Antibody Fv variants against a Digenea globin domain-containing protein

The target was a globin domain-containing protein from Digenea: MRMEQRKHSSLLSELENILSTNDKKIRVGKEIFRQLLIKNPHYMKMYKPLQSVTLPQALNLDYLTKMAICYVDNIMKIVRNFNEEEKLQETVKYLAAIHTNRGLTVAHFVSILPIFTDTIVSYMEIDDNKESMQFILSTVFPMIGKRL

The starting Fv, numbered sequentially along each of VH and VL: VH: QVQLVESGGGVVRPGRSLRLSCAASGFTFSDYQMNWVRQAPGKGLEWVAYILNKGGDAYYRDSVKGRFTISRDDSKNTLYLQMNSLRTEDTAVYYCARQVLGEDSSGDYQYYIDVWGLGTTVTVSS VL: DIVMTQSPLSLSVTPGEPASISCRSSQSYIDLYGYNLLDWYLQKPGHSPQLLIYLVSNRYSGVPDRFSGSGSGTEYTLKISRVEAEDVGVYYCMQEKDFKFTFGQGTKLEIK

Backbone model:
Amino acid sequence: MRMEQRKHSSLLSELENILSTNDKKIRVGKEIFRQLLIKNPHYMKMYKPLQSVTLPQALNLDYLTKMAICYVDNIMKIVRNFNEEEKLQETVKYLAAIHTNRGLTVAHFVSILPIFTDTIVSYMEIDDNKESMQFILSTVFPMIGKRL
Amino acid sequence: QVQLVESGGGVVRPGRSLRLSCAASGFTFSDYQMNWVRQAPGKGLEWVAYILNKGGDAYYRDSVKGRFTISRDDSKNTLYLQMNSLRTEDTAVYYCARQVLGEDSSGDYQYYIDVWGLGTTVTVSS
Amino acid sequence: DIVMTQSPLSLSVTPGEPASISCRSSQSYIDLYGYNLLDWYLQKPGHSPQLLIYLVSNRYSGVPDRFSGSGSGTEYTLKISRVEAEDVGVYYCMQEKDFKFTFGQGTKLEIK
Repeated sequence: MRMEQRKHSSLLSELENILSTNDKKIRVGKEIFRQLLIKNPHYMKMYKPLQSVTLPQALNLDYLTKMAICYVDNIMKIVRNFNEEEKLQETVKYLAAIHTNRGLTVAHFVSILPIFTDTIVSYMEIDDNKESMQFILSTVFPMIGKRL
Repeated sequence: QVQLVESGGGVVRPGRSLRLSCAASGFTFSDYQMNWVRQAPGKGLEWVAYILNKGGDAYYRDSVKGRFTISRDDSKNTLYLQMNSLRTEDTAVYYCARQVLGEDSSGDYQYYIDVWGLGTTVTVSS
Repeated sequence: DIVMTQSPLSLSVTPGEPASISCRSSQSYIDLYGYNLLDWYLQKPGHSPQLLIYLVSNRYSGVPDRFSGSGSGTEYTLKISRVEAEDVGVYYCMQEKDFKFTFGQGTKLEIK
């Protein structure tokens, strides 16, 4: 067990509340994407629908809405499975596989870690849960990159 | 000349095992993901399994998961399919197929199956 | 999992005439990077399959320009502007999602 069950249950409860509807998922996920692209503008060319648009235009695309939900759903899956080693490894395997042959490394996942962490915790109120979120993402993001 | 050659097919009874091999030549095998695709007599194509080149992670159609294992030996340029607990519905021609994934020299994204072997026949019957 | 449904399942065409084959997916899908992983393959009688079109509309190297692919969402089409005798065989669409590949049931093309 990678995290005490009381801390894990508390975090999951708050995260599920923050992400309880599609509209809430879209808001959080678009903010993650916005920060990612502001800090890494060269990433725009990696995503086919973003190759010919500006960042403001990108944030209005249906593609962005779908990816925003996808990002937060995968974060939710990471948190849910964190204490279940077999399920966690399956989640890490999948997330690594979708980034295959893109020139991404451990360094990439470590570099984007603060963007995901800082954005998600900005919607939280419970300080212990912010620390738990940081711990989970700082554990898992390098695991994803090491499989590349 | 890029080439894939399957072997190891045969006639077996239900519940038995077979191991298929696919010998690759004419390209850098370790740079490519690989597939097994099958075709039952008189039927269409059905994907079976996929293996990544890096990390060796594998994915399966649900009906074979837990019974079949795709693997590769890059030092021998060979793809394998270990088929356990065979059923009559596994009867098919099994094709080895090369997966392209990544950017070409012009930076254009490529994702497709381009090279197929001739197939090896597996018959599972009482 | 995606289900791919082709129509028609059989097609008989006079040489020189156009042909159109449809493929419908059970759900709309694009990958993380915004690519729609929809391919078209031809299996000529007695042969292994060969790639025609990838990523919905890109012709594979060496495929004649009389073949074209189009579509979005859940609807995709392969068109042959002028059918030739060498085009006989079974056509399959295929879509990938989450490293699982699903073929349509095939469309047999014959010459009248």

All structures and binding effects here were computed, and would need confirming by experiment.

The first candidate carried VH L101S, in CDR-H3, and upon this swap the complex was predicted to form far more readily. The leucine had rested against target T100 and N101, with a backbone hydrogen bond to the latter. The serine only grazed that asparagine, and a backbone hydrogen bond from VH A58 to target K93 went too. These thinner contacts did not explain the gain. The candidate became the baseline.

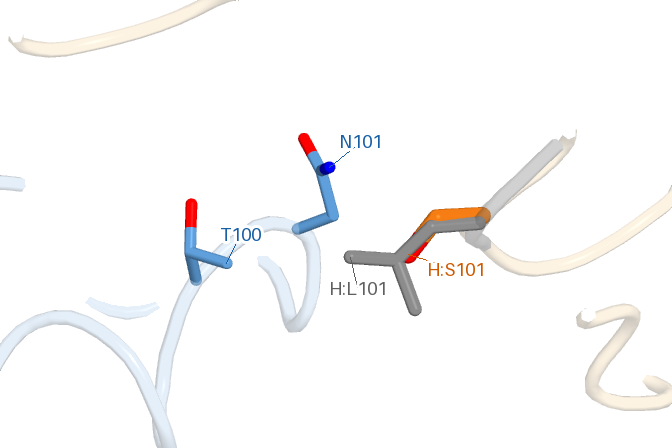
VH L101S beside target T100 and N101, with the old side chain gray, the new one orange and target residues blue. The close-ups each come from a single predicted structure, whose polar contacts are dashed; a bond that most other predictions lack is treated as absent in the text.

For the VH L52M candidate, predicted binding strength stayed about the same. In CDR-H2, the leucine had lain against target A97, and the longer methionine also reached target T100. Either hydrophobic side chain seemed to suit this spot, and the baseline was unchanged.

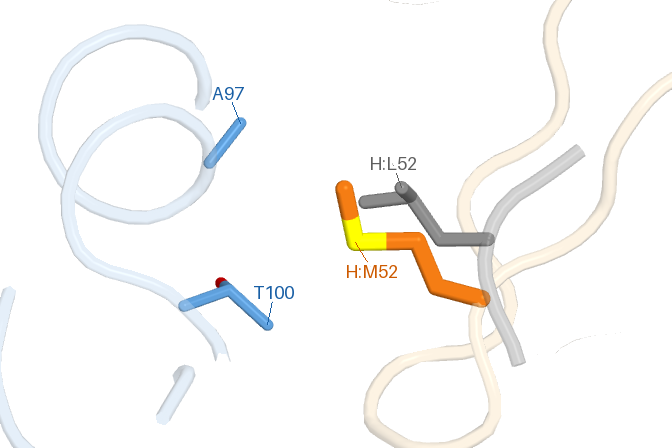
VH L52M with target A97 and T100.

The binder carrying VH L109 in place of tyrosine, the swap Y109L, fell far short of the baseline in predicted binding. Both side chains leaned on target R102 from CDR-H3, so the partner had not changed. A flat aromatic ring may simply offer an arginine a better surface than a branched aliphatic group does. The tyrosine stayed.

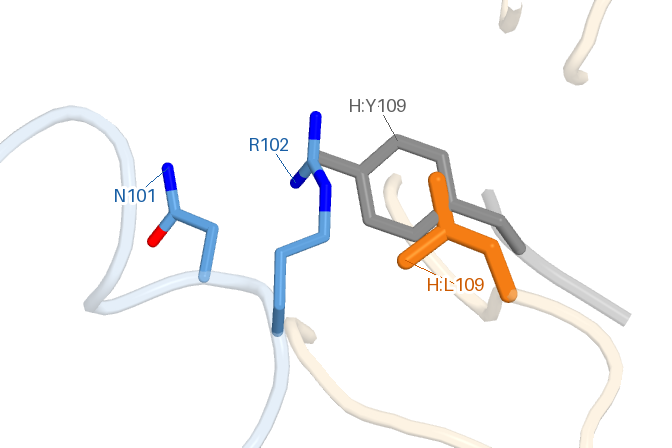
VH Y109L with target N101 and R102.

Following VH Y59F and VL D31N together, the Fv was predicted to bind far more weakly. In CDR-H2, the tyrosine had hardly reached target A97, whereas phenylalanine settled against both it and target K93. In CDR-L1, the aspartate had formed a salt bridge with target R102, while the neutral asparagine only brushed target M67 and I98. New contacts elsewhere, including a salt bridge from VH E103 to target R102, did not compensate. The lost charge was a plausible cause, but neither swap was tried alone, and neither was kept.

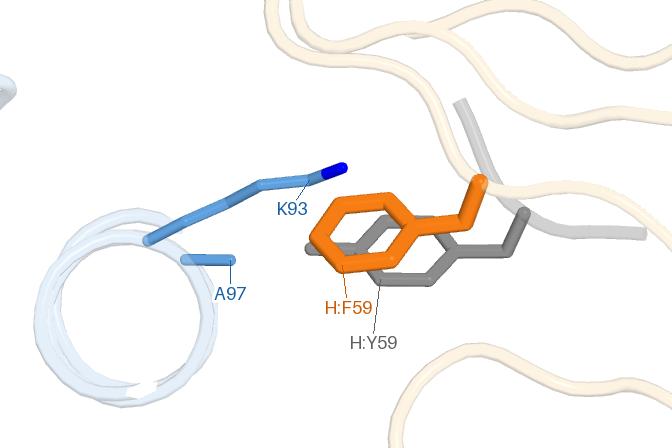
VH Y59F with target K93 and A97.

Upon VL D98N, in CDR-L3, the modelled complex formed about as readily as before. Aspartate and asparagine each made only glancing contact with target Y94, and VH S101 picked up a backbone hydrogen bond to target N101. The charge at VL 98 appeared dispensable, but the baseline kept its aspartate.

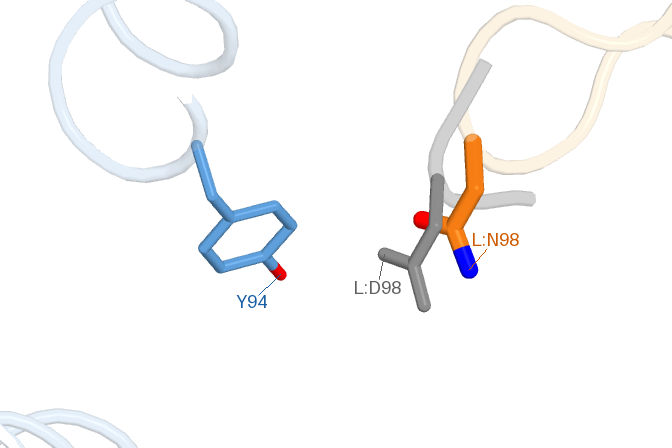
VL D98N with target Y94.

For the VL Y33V candidate, computed binding strength dropped sharply. This CDR-L1 tyrosine had nestled against target M46, Y47 and R102, hydrogen bonded to target H99, and paired its backbone with that of target K48. With valine the pose shifted, and the residue lay against target Y63, K66 and M67 instead. VH D57, VL L32 and VL Y35 also lost contacts, suggesting that the tyrosine helped hold the whole Fv in register. The swap was dropped.

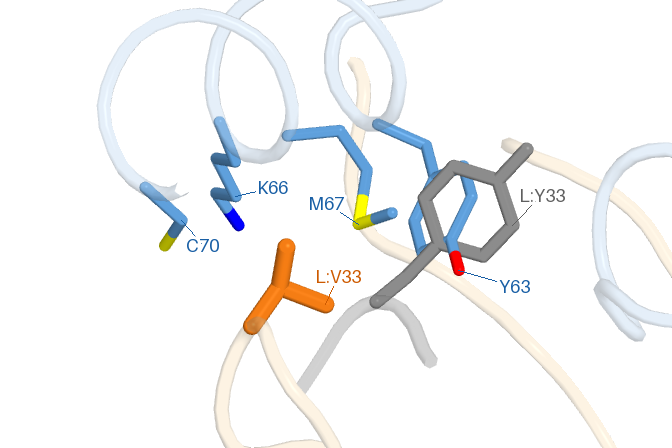
VL Y33V, with the old binder laid onto the new pose, near target Y63, K66, M67 and C70.

Carrying VL L32N, the binder roughly matched the baseline in predicted binding. Asparagine kept the backbone hydrogen bond to target Y63 but gave up the leucine's packing against target M67, I98 and H99. Meanwhile VH Q33, Y50 and L52 gained contacts around target T100 and N101, which may have offset the loss. The leucine remained.

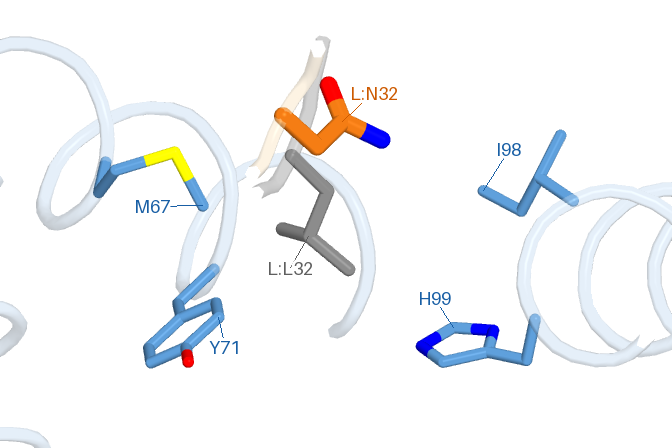
VL L32N with target M67, Y71, I98 and H99.

Following the paired CDR-H2 swaps VH L52M and VH G55Y, the Fv was expected to bind more strongly. Methionine again spanned target A97 and T100. The glycine had made no consistent contact, but tyrosine hydrogen bonded to the backbone of target K146 and lay against target R147. Since VH L52M alone had changed little on this same baseline, the tyrosine probably supplied the gain by widening the interface, though it was never tried without the methionine. Both swaps entered the baseline.

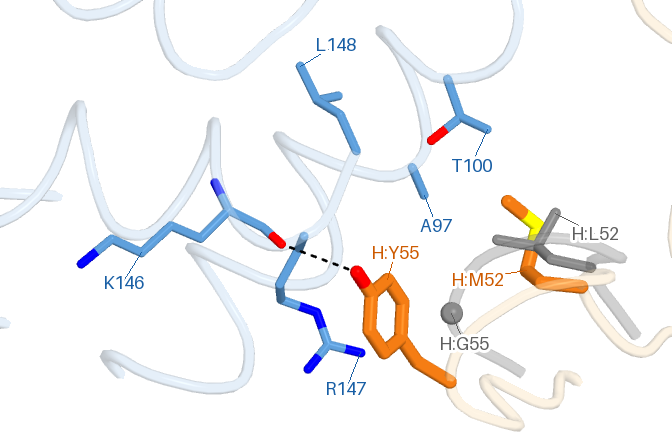
VH L52M and VH G55Y with target A97, T100, K146, R147 and L148.

Upon VH Y109Q, the complex was predicted to form far less readily. Glutamine replaced the ring's packing against target R102 with a hydrogen bond. Nearby, VL Y33 lost its hydrogen bond to target H99, which VL L32 now touched. A polar link to the arginine seemed a poor substitute for a broad aromatic face, and the baseline stood.

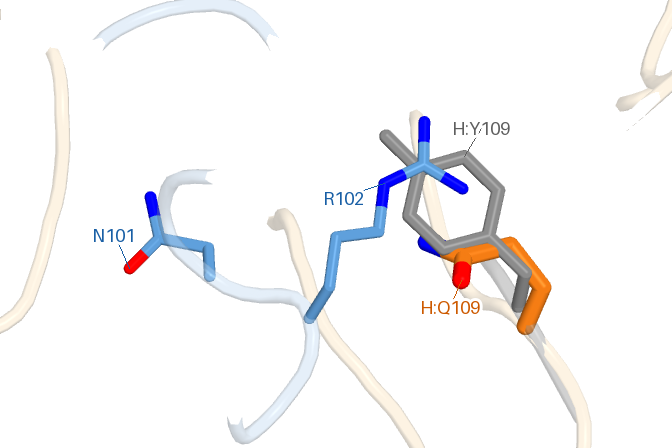
VH Y109Q with target N101 and R102.

For the candidate combining VH S101L and VL D98L, predicted binding strength fell steeply. The restored VH leucine regained its packing against target T100 and N101 and its backbone hydrogen bond. The VL leucine rested on target Y94, where aspartate had made a hydrogen bond in this baseline, and VL Y33 again lost its bond to target H99. The result agreed with the earlier preference for serine at VH 101, but the two effects could not be separated. Both swaps were discarded.

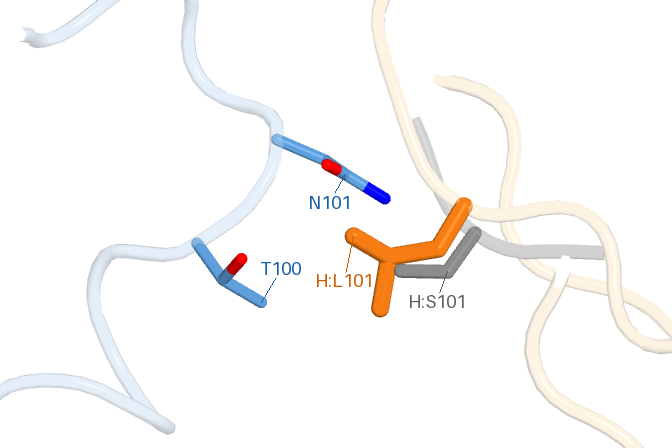
VH S101L with target T100 and N101.

The binder carrying VL Y33Q underperformed the baseline by a wide margin in modelled binding. Glutamine kept the backbone pairing with target K48 and the contact with target R102, and hydrogen bonded to that arginine and to the backbone of target M46. Gone were the ring's packing against target M46 and Y47, its bond to target H99, and the bond from VL Y35 to target Q51. New polar contacts apparently could not replace the tyrosine's fit, so it stayed.

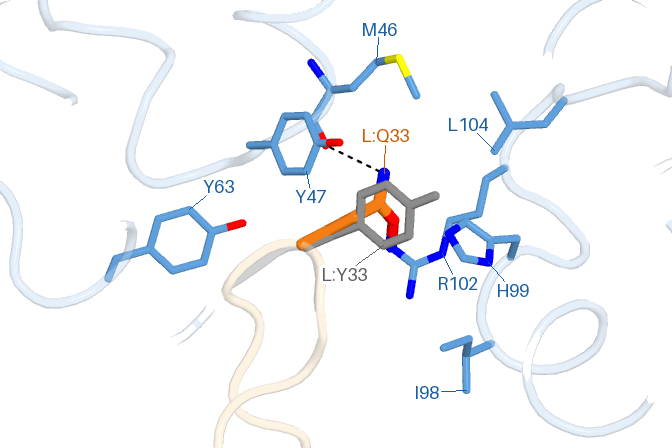
VL Y33Q among target M46, Y47, Y63, I98, H99, R102 and L104.

Following VL Y35W, also in CDR-L1, the Fv was predicted to bind more weakly. Tryptophan lay against target K48 just as tyrosine had, but lost the hydrogen bond to target Q51, while VH S101 gained a backbone bond to target N101. The missing hydroxyl or the bulkier ring may have been responsible. The swap was not kept.

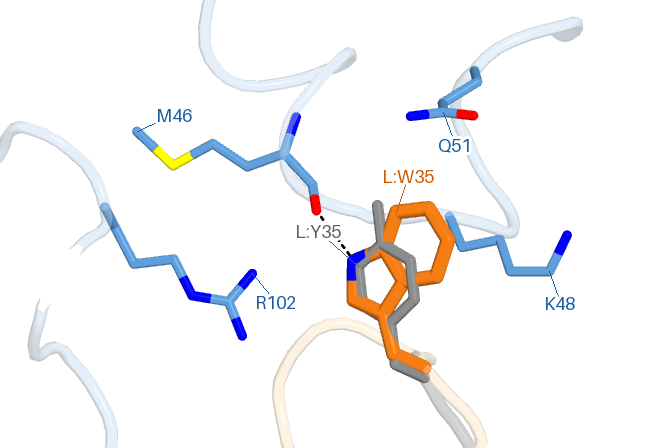
VL Y35W with target M46, K48, Q51 and R102.

Upon VH G102A, the computed complex formed about as readily as the baseline's. Alanine, like glycine, only skimmed target N101. VH S101 gained its backbone bond to that residue and VL Y35 lost its bond to target Q51. The added methyl in CDR-H3 seemed tolerated without being useful, and the glycine remained.

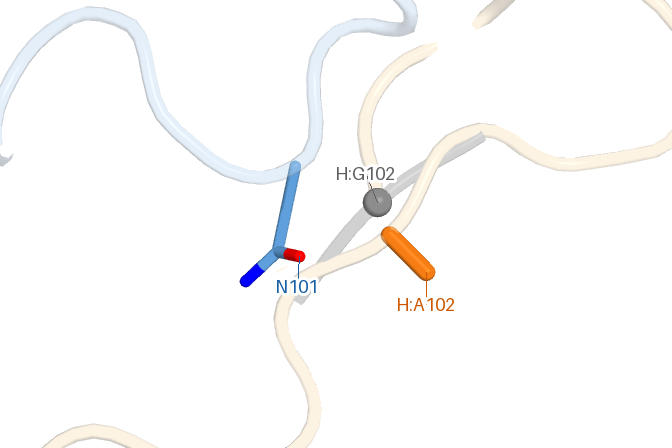
VH G102A with target N101.

For the VH E103L candidate, predicted binding strength grew. The glutamate had made only marginal contact with target N101 and R102, with no salt bridge in this baseline despite its complementary charge. Leucine packed against the arginine, and VH S101 gained the backbone bond to target N101. That bond had also appeared in candidates that did not improve, so the new packing was the likelier reason. This became the baseline.

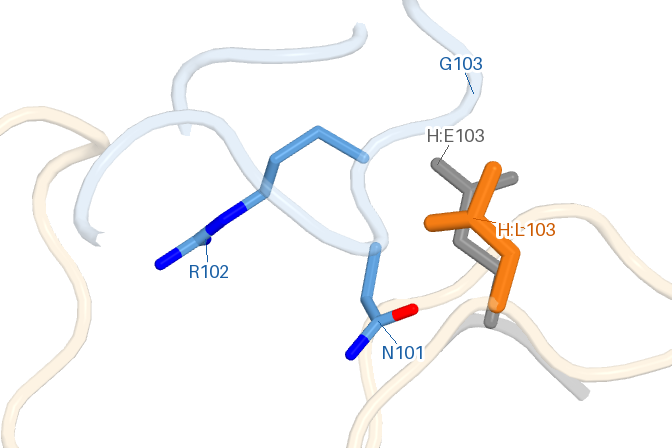
VH E103L with target N101, R102 and G103.

With VH Y109E, the binder trailed far behind the baseline in predicted binding. Glutamate traded the ring's packing for a salt bridge with target R102, but VL D31 lost its own bridge to that arginine, as though the acids competed. VL L32 also lost contact with target Y71, and VL Y33 its hydrogen bond to target H99. The tyrosine was retained.

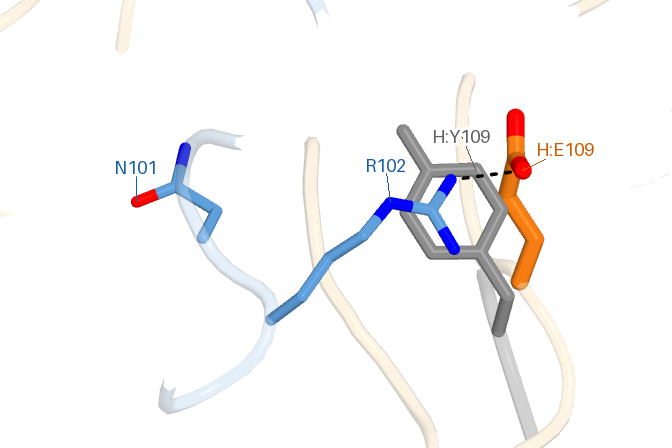
VH Y109E with target N101 and R102.

The best design overall carried VH L52M, G55Y, L101S and E103L. It was predicted to bind far better than the starting Fv, and its interface was modelled with confidence.

Its sequence was: VH: QVQLVESGGGVVRPGRSLRLSCAASGFTFSDYQMNWVRQAPGKGLEWVAYIMNKYGDAYYRDSVKGRFTISRDDSKNTLYLQMNSLRTEDTAVYYCARQVSGLDSSGDYQYYIDVWGLGTTVTVSS VL: DIVMTQSPLSLSVTPGEPASISCRSSQSYIDLYGYNLLDWYLQKPGHSPQLLIYLVSNRYSGVPDRFSGSGSGTEYTLKISRVEAEDVGVYYCMQEKDFKFTFGQGTKLEIK

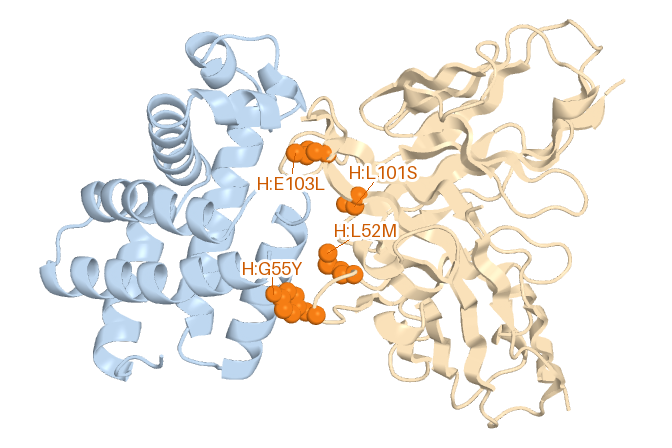
The whole final complex, with the target pale blue, the binder pale orange and side chains that differ from the start as orange spheres.

Taken together, the predictions favored a binder that surrounded target R102 with tyrosines at VH 109 and VL 33, a leucine at VH 103 and, less certainly, an aspartate at VL 31. VL Y33 also engaged target M46, Y47, K48 and H99, and beside it tyrosine suited VL 35 better than tryptophan. Serine was preferred to leucine at VH 101, where it hydrogen bonded to target N101 in the final model. In CDR-H2, the predictions favored a tyrosine at VH 55 reaching target K146 and R147, and accepted leucine or methionine at VH 52. There was also latitude for asparagine at VL 32 or VL 98 and alanine at VH 102. What they argued against most consistently was replacing the tyrosine at VH 109 or VL 33 with an aliphatic or polar side chain, even one that brought a new hydrogen bond or salt bridge.